Client: My target is a secretion system C-terminal sorting domain-containing protein from Aquipluma nitroreducens, possibly just one domain: MSQKDGALVSGIITENQTFFIKKIFPNPVKDIVTVDVNTVSSGNIQVSLYNILGTEVKKFEPIYLSQGEQQFQLDLSILKQGIYILKVNMSGQVFSQVVKKS

The starting binder is a nanobody: EVQLLESGGGLVQPGGSLRLSCAASGRTSDTGLMGWFRQAPGKGREFVATIFWDDGFTYYGDSVKGRFTISRDNSKNTAYLQMNSLRAEDTAVYYCAARRLPGKYESGVGGPFYWGQGTQVTVSS

This is the structural model for those sequences.
Amino acid sequence: MSQKDGALVSGIITENQTFFIKKIFPNPVKDIVTVDVNTVSSGNIQVSLYNILGTEVKKFEPIYLSQGEQQFQLDLSILKQGIYILKVNMSGQVFSQVVKKS
Amino acid sequence: EVQLLESGGGLVQPGGSLRLSCAASGRTSDTGLMGWFRQAPGKGREFVATIFWDDGFTYYGDSVKGRFTISRDNSKNTAYLQMNSLRAEDTAVYYCAARRLPGKYESGVGGPFYWGQGTQVTVSS
């Protein structure tokens, strides 16, 4: 019988969390957005942007991050003004947040 | 589930004004983003305007910027589209739309759009 919990509720941080987004700024953003992240271990992180219809409009090259507190930048300068959904994926875990491009 | 009830469409002369309303009911936590799209005969659906429910932040399509204003009344769960300086090319069916925005550690990009039935706007002399 398993005695573990923590992975059973959708949208709740689980004991297998591999990264934590601390801040995404500026928002609204003109060109460059900065992501503050804390990773449990080193590895590649995948970042994409989706429009409000759910279509992927930008897929960034994978970003290698060391363990611990890291910061990386995303260049949004080619995107039109609008509302996008930023999706960050590392080791199968996903974080999403609205980004307002001005 | 969200139901969207549109009103305010009609016939108006060039240069005139109309105000569209869209009242949301049901699961209003799913209306984090509300707005309008429009579809003219023989064309695809075109983005018109959106408003963020939480902070009132707005975006407009290029063809309507400066002429249309989107707003909200949180107490009535209602969004409004004030359309000024109307032109013949604004003639279309206007669809209210709403969607849920994703939670931070949610695996999707939010819910799908909910759509109203559409209201006809005709700009004609």

How does it sit?

Consultant: All structures and outcomes here are computed, not measured, so real binding may differ. Numbering is sequential along each chain.

The binder's CDR3 lies along a target strand: Lys104 pairs backbones with target Ser96, while Pro102 rests on target Ile85 and Ser96. In CDR2, Phe52, Asp55 and Phe57 surround target Lys100, with Asp55 forming a salt bridge. Binder Leu33, Phe37 and Phe113 cover the target's Ile52 and Leu53 loop.

Client: Take Thr50 to Lys in CDR2 and Gly103 to Thr in CDR3. The originals graze target Ile83 and Ser96, respectively.

Consultant: This variant ranks far worse than the start, our baseline. The model cannot place it reliably. Both mutations add bulk, so crowding is possible, but no contacts confirm it.

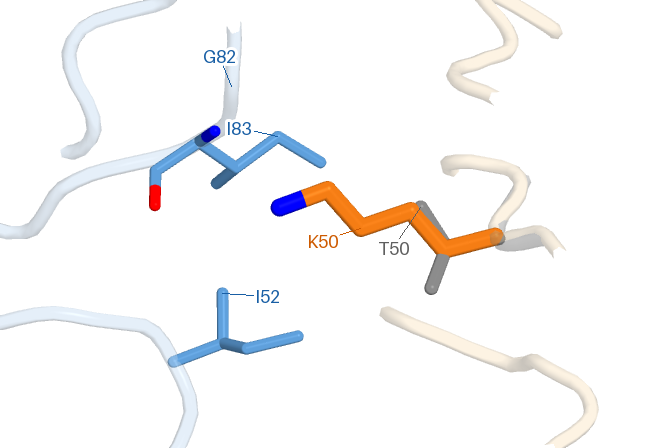
Thr50 to Lys, overlaid on the earlier pose, with the old side chain gray, the new orange, and target Ile52, Gly82 and Ile83 blue. In every panel, a dashed line is a polar contact in that particular model; the text follows the consensus of the predictions, so the two can differ.

Client: What about Phe52 to His, Pro102 to Thr and Gly103 to Ser? Phe52 touches target Ile83, Val98 and Lys100; the others sit by target Ser96.

Consultant: By the model, it is far less likely to bind. No dependable pose emerges. Making two nonpolar contact residues polar may be costly.

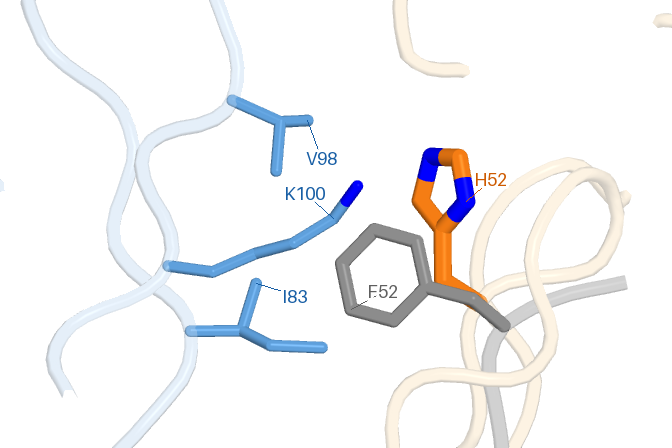
Phe52 to His, beside target Ile83, Val98 and Lys100.

Client: And Phe57 to Tyr, Arg99 to Ile and Tyr105 to Leu? Phe57 meets target Pro28 and Lys100. In CDR3, Arg99 and Tyr105 hydrogen-bond to the target backbone at Ile52 and Ile21, respectively.

Consultant: It ranks far worse. Its placement is uncertain, so the cause is too, though neither new CDR3 side chain can form hydrogen bonds.

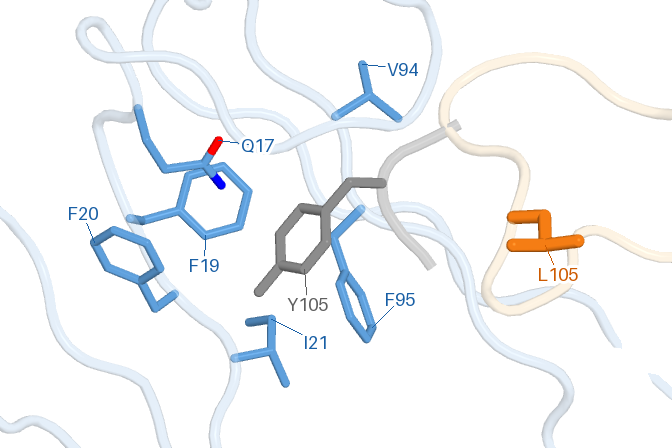
Tyr105 to Leu, overlaid on the earlier pose near target Ile21 and Phe95.

Client: Consider Phe52 to Leu, Asp54 to Ser and Lys104 to His. Phe52 covers target Ile83, Val98 and Lys100, Asp54 has no lasting partner, and Lys104 engages target Phe95 and Ser96.

Consultant: This is predicted to bind far better and becomes the baseline. His104 keeps the same contacts, Ser54 stays free, and Leu52 gives up target Ile83, which binder Phe57 picks up. Smaller leucine may let CDR2 settle differently, but no mutation can be credited alone.

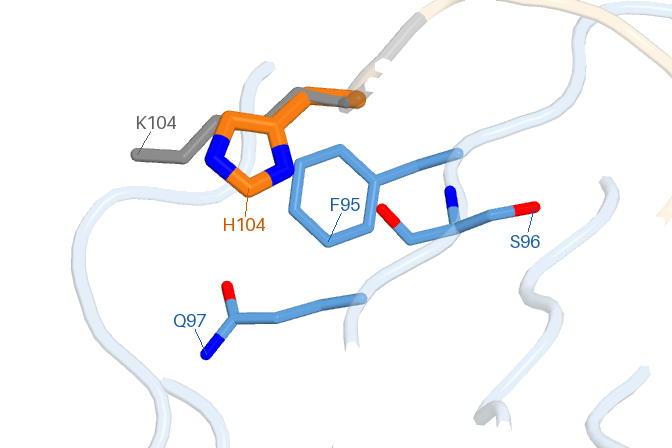
Lys104 to His, beside target Phe95, Ser96 and Gln97.

Client: How about Phe57 to Ile, Arg99 to Lys and Tyr105 to Asn? Phe57 now spans target Pro28, Ile83 and Lys100; the others bond to the target backbone.

Consultant: It ranks worse. The binder shifts, Ile57 retains only target Pro28, and Lys99 loses arginine's hydrogen bond. Asn105 bonds to target Ile21 and Ser96, apparently without making up the loss.

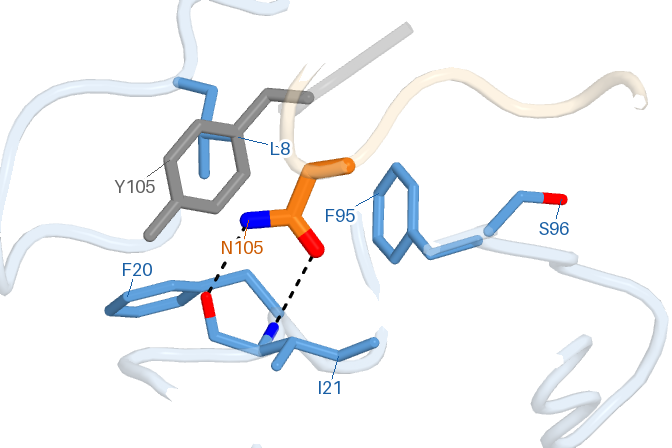
Tyr105 to Asn near target Ile21, Phe95 and Ser96, with the old binder overlaid on the new pose.

Client: Suppose we change that same Phe57 to Asn, and Gly108 to Gln in CDR3, where the backbone bonds to target Ser96?

Consultant: Predicted binding is far worse. Asn57 only brushes target Lys100, and Gln108 holds no stable contact. Asparagine probably cannot replace the ring's broad surface, and the loop may need glycine's flexibility.

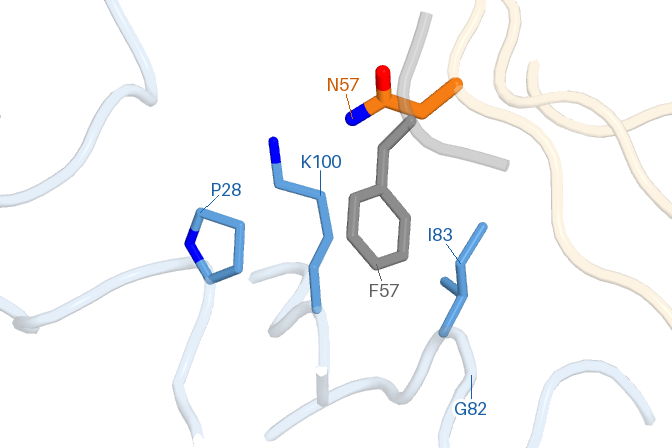
Phe57 to Asn, beside target Pro28, Ile83 and Lys100.

Client: What of Gly32 to Asp, Arg99 to Lys and Ser107 to Tyr? Gly32 in CDR1 has no regular partner, Arg99 bonds to target Ile52, and Ser107 in CDR3 grazes target Val94.

Consultant: This ranks better and is carried forward. Tyr107 lies against target Val94 and hydrogen-bonds to target Gly92's backbone, while the backbones of binder Glu106 and Gly108 bond to target Lys87. Asp32 stays free. These gains plausibly outweigh the lost bonds to target Ile52 and Ile21.

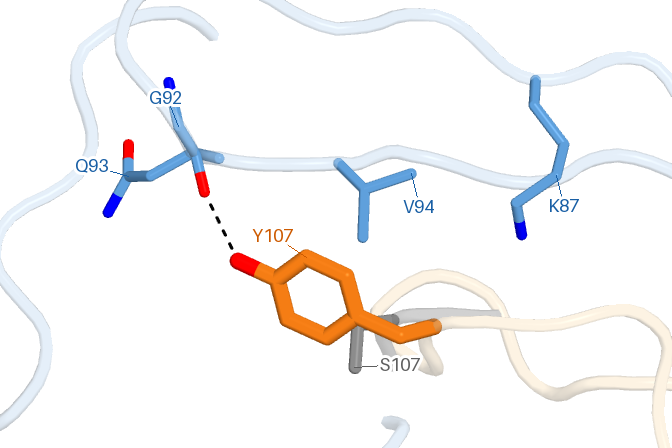
Ser107 to Tyr, beside target Lys87, Gly92 and Val94.

Client: Then Phe57 to Glu with Tyr105 to Trp? Phe57 keeps its usual partners, and Tyr105 now touches target Asp5, Gly6 and Phe95.

Consultant: The model finds binding far less likely. Glu57 forms a salt bridge with target Lys100 but abandons target Pro28 and Ile83. Trp105 spreads over a target patch including Phe19 and Phe95. Charge pairing seems a poor substitute for nonpolar packing here.

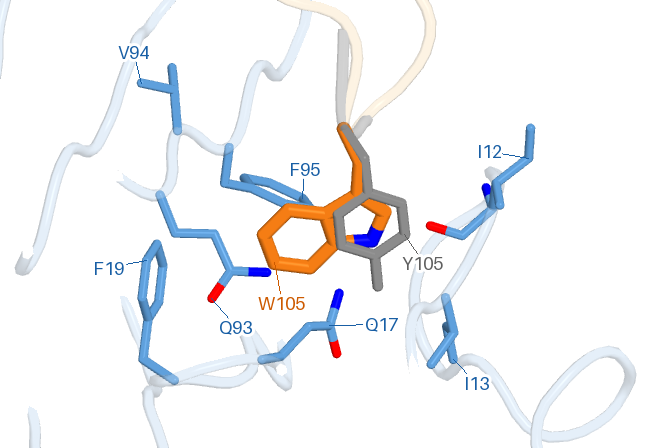
Tyr105 to Trp, near target Gln17, Phe19, Val94 and Phe95.

Client: Try Leu52 to Ala, Phe57 to Leu and Phe113 to Trp. The first two share target Ile83 and Lys100; Phe113 in CDR3 covers target Ile52 and Leu53.

Consultant: It ranks worse. Ala52 hardly reaches target Ile83, and Leu57 keeps only target Lys100. Trp113 bonds to target Ile52's backbone but leaves its neighbour. Thinner CDR2 packing is a likely cause.

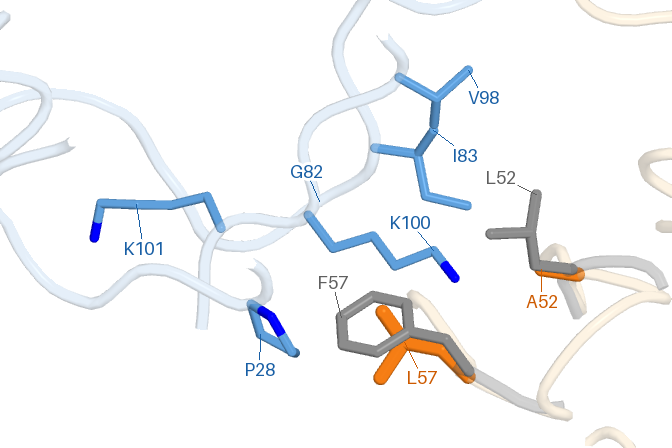
Phe57 to Leu and Leu52 to Ala, near target Pro28, Ile83 and Lys100.

Client: And Thr31 to Ile with Tyr59 to Thr? Thr31 in CDR1 lacks a steady contact. Tyr59 in CDR2 rests on target Gln81 and Gly82, bonding to the former's backbone.

Consultant: This is predicted to bind better, so it becomes the baseline. Thr59 keeps the packing without the hydrogen bond, and Ile31 stays free. Binder framework residue Asp62 gains a salt bridge with target Lys80, perhaps because smaller threonine allows a closer approach.

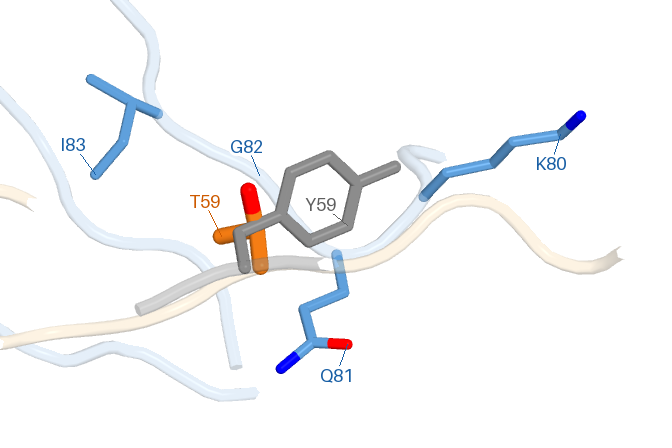
Tyr59 to Thr, beside target Lys80, Gln81 and Gly82.

Client: What about Leu33 to Pro, Thr59 to Ala and Tyr105 to Leu? Leu33 in CDR1 touches target Ile52, Thr59 target Gln81 and Gly82, and Tyr105 target Ile13 and Phe95.

Consultant: It ranks far worse. Ala59 keeps its partners, but Pro33 and Leu105 lose theirs, the pose moves, and binder His104 unpairs from target Ser96. Proline may distort CDR1, or CDR3 may miss its aromatic support.

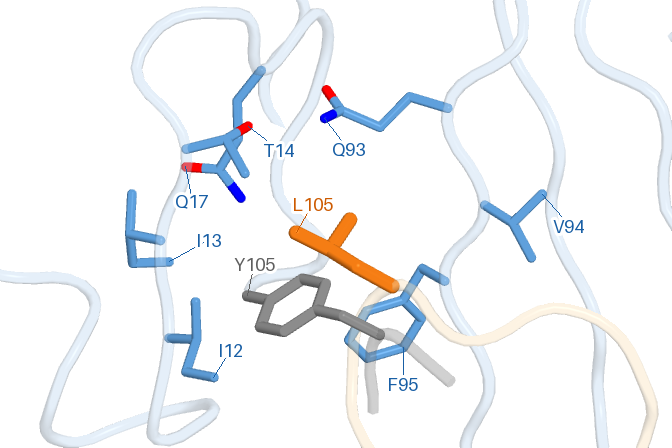
Tyr105 to Leu, near target Ile12, Ile13 and Phe95.

Client: Take Asp30 to Leu and Pro102 to Tyr. Asp30 in CDR1 has no lasting contact; Pro102 sits on target Ile85 and Ser96.

Consultant: Binding is expected to be far worse. In a shifted pose, Tyr102 meets target Val98 instead, and binder His104 loses its hold on target Phe95 and Ser96. Compact, rigid proline probably shapes the loop for backbone pairing.

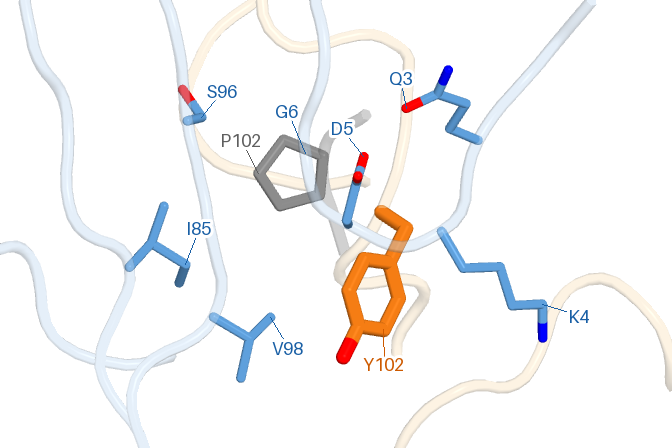
Pro102 to Tyr, beside target Ile85, Ser96 and Val98.

Client: How do Asp32 to Tyr, Phe57 to Trp and Pro102 to Leu fare? Asp32 is free, Phe57 spans target Pro28, Ile83 and Lys100, and Pro102 sits as before.

Consultant: Together they rank far worse. Trp57 preserves those contacts and Tyr32 gains target Val98, but Leu102 disengages, the binder moves, and its His104 loses a bond to target Ser96. That again suggests proline matters.

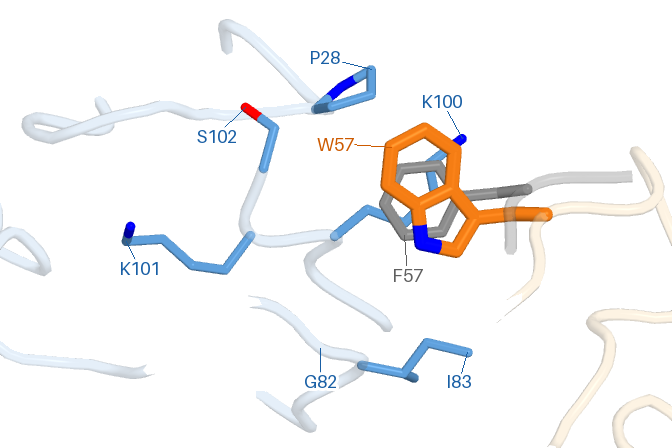
Phe57 to Trp, beside target Pro28, Ile83 and Lys100.

Client: Consider Asp30 to Met, Thr58 to Asp and Tyr105 to Trp. Asp30 is free, Thr58 in CDR2 skims target Gln81, and Tyr105 touches target Ile13 and Phe95.

Consultant: The ranking is about the same, and the baseline stays. Met30 and Asp58 have no steady partners, while Trp105 meets target Phe19, Val94 and Phe95. Another aromatic seems acceptable here, which casts suspicion on Glu57 in its earlier pairing with Trp105.

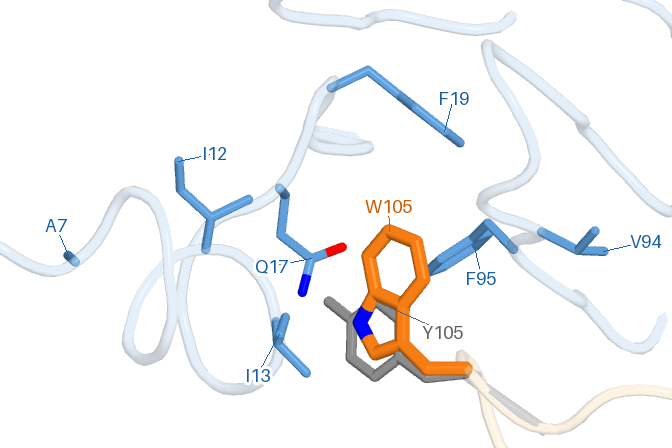
Tyr105 to Trp, near target Ile13, Phe19, Val94 and Phe95.

Client: And Phe57 to Glu, Lys99 to Phe and Gly108 to Gln? Phe57 covers its usual patch, Lys99 brushes target Ile52, and Gly108's backbone bonds to target Lys87.

Consultant: By the model, this is far less likely to bind. There is no trustworthy pose to interpret, though Glu57 and Gln108 each appear in other poorly ranked variants.

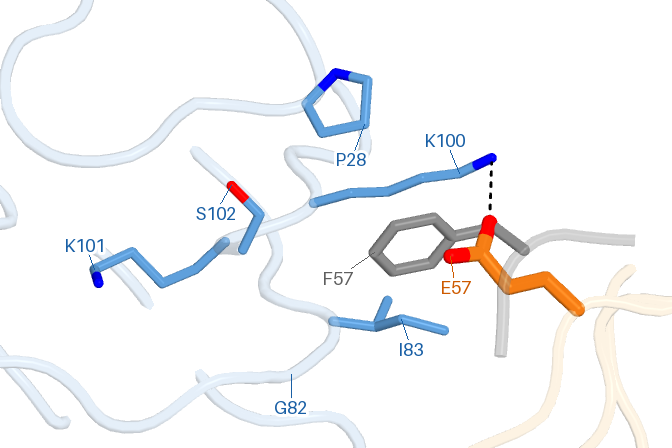
Phe57 to Glu, near target Pro28, Ile83 and Lys100.

Client: What of Thr58 to Asn and Phe113 to Leu? Thr58 skims target Gln81, while Phe113 covers target Ile52 and Leu53.

Consultant: Predicted binding is essentially unchanged, so neither is kept. Asn58 is free, and Leu113 retains target Leu53. Binder Phe37 and Lys99 now lean on target Ile52, perhaps compensating for the missing ring.

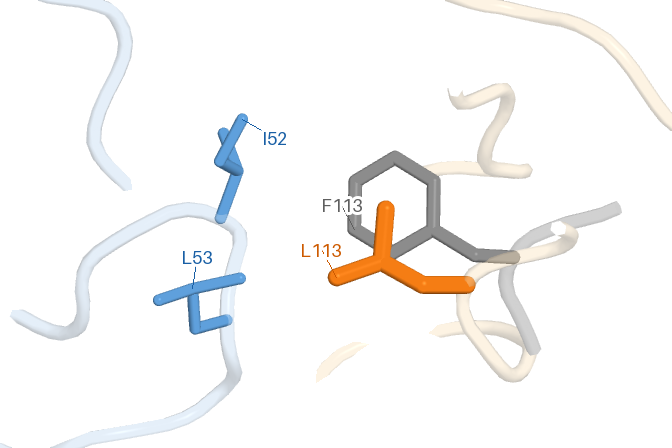
Phe113 to Leu, beside target Ile52 and Leu53.

Client: Try Glu106 to Trp and Gly108 to Asp. Both backbones bond to target Lys87, and Glu106's also to target Ser96.

Consultant: This ranks far worse. Trp106 finds target Gln17, Phe19, Phe20 and Phe95, but Asp108 only grazes target Ser96, and binder His104 loses its bonds there as the pose shifts. New aromatic packing apparently cannot repay the lost backbone pairing.

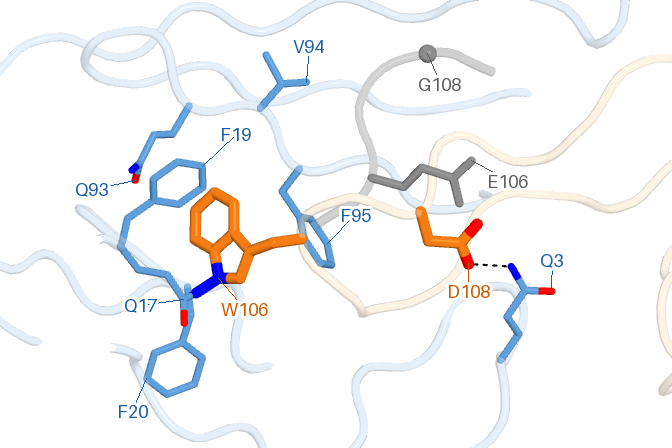
Glu106 to Trp and Gly108 to Asp near target Phe19, Phe20 and Phe95, with the old binder overlaid on the new pose.

Client: How about Phe57 to Tyr and Arg100 to Met? Phe57 spans target Pro28, Ile83 and Lys100; Arg100 in CDR3 has no consistent target contact.

Consultant: It is predicted to bind far worse. Without a reliable pose, contacts cannot explain this. The added hydroxyl may fit badly, or arginine may support the loop's shape.

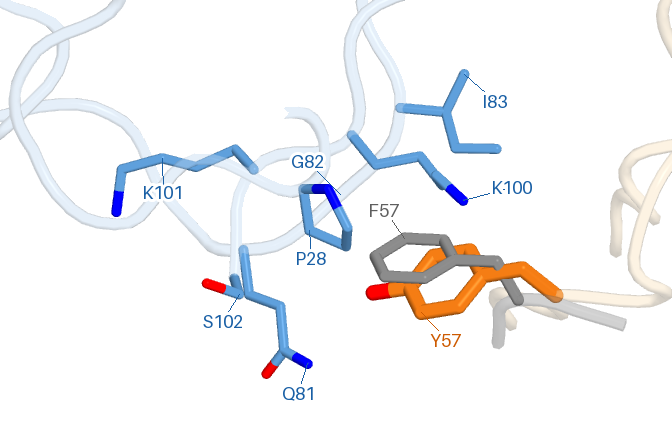
Phe57 to Tyr, near target Pro28, Ile83 and Lys100.

Client: And Leu52 to Met, Pro102 to Arg and Tyr107 to His? Leu52 touches target Lys100, Pro102 target Ile85 and Ser96, and Tyr107 target Gly92 and Val94.

Consultant: That ranks far worse. Met52 reaches target Ile83, but Arg102 and His107 disengage, and the displaced binder loses its His104 pairing with target Ser96. Disrupted CDR3 geometry is the likely reason.

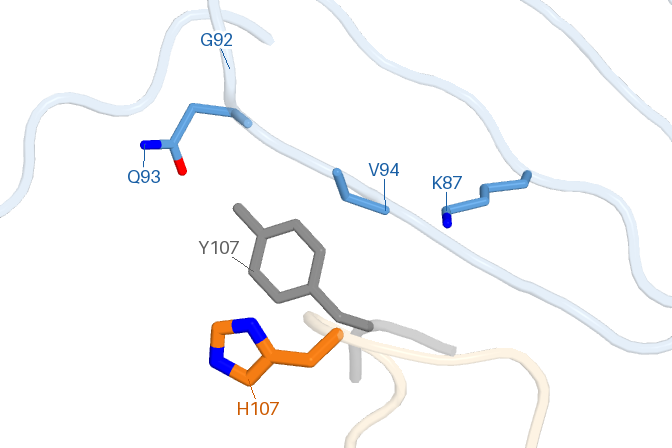
Tyr107 to His, near target Lys87, Gly92 and Val94.

Client: Which design is best overall?

Consultant: It combines Phe52 to Leu, Asp54 to Ser and Lys104 to His; then Gly32 to Asp, Arg99 to Lys and Ser107 to Tyr; then Thr31 to Ile and Tyr59 to Thr. It ranks far better than the start, with a confidently predicted interface: EVQLLESGGGLVQPGGSLRLSCAASGRTSDIDLMGWFRQAPGKGREFVATILWSDGFTTYGDSVKGRFTISRDNSKNTAYLQMNSLRAEDTAVYYCAAKRLPGHYEYGVGGPFYWGQGTQVTVSS

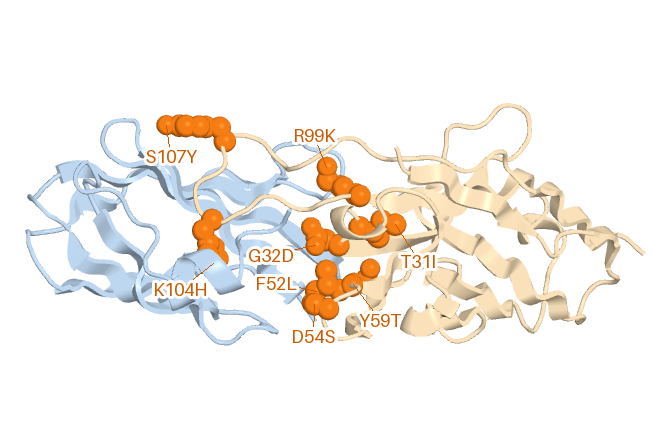
The whole final complex, with the target pale blue, the binder pale orange and side chains differing from the start as orange spheres.

Client: What does this target want from a binder?

Consultant: The predictions favor a CDR3 whose backbone bonds to target Ser96 and Lys87. On the binder, that appears to call for rigid Pro102 and flexible Gly108 around the pairing at His104, with aromatics at 105 and 107 against target Phe95 and Val94.

In CDR2, they favor Phe57 across target Pro28, Ile83 and Lys100, with moderately sized Leu52 and Thr59 nearby. Binder Asp55 and Asp62 supply salt bridges to target Lys100 and Lys80. Nonpolar binder residues at 33, 37 and 113 cover target Ile52 and Leu53, and leucine seems tolerable at 113.

They argue against replacing binder Phe57, Pro102 or Gly108, or removing the ring at 105: every such variant ranks lower. Since the mutations all come in groups, these preferences remain inferences. Above all, the predictions discourage gaining a side-chain contact at the price of CDR3's backbone pairing.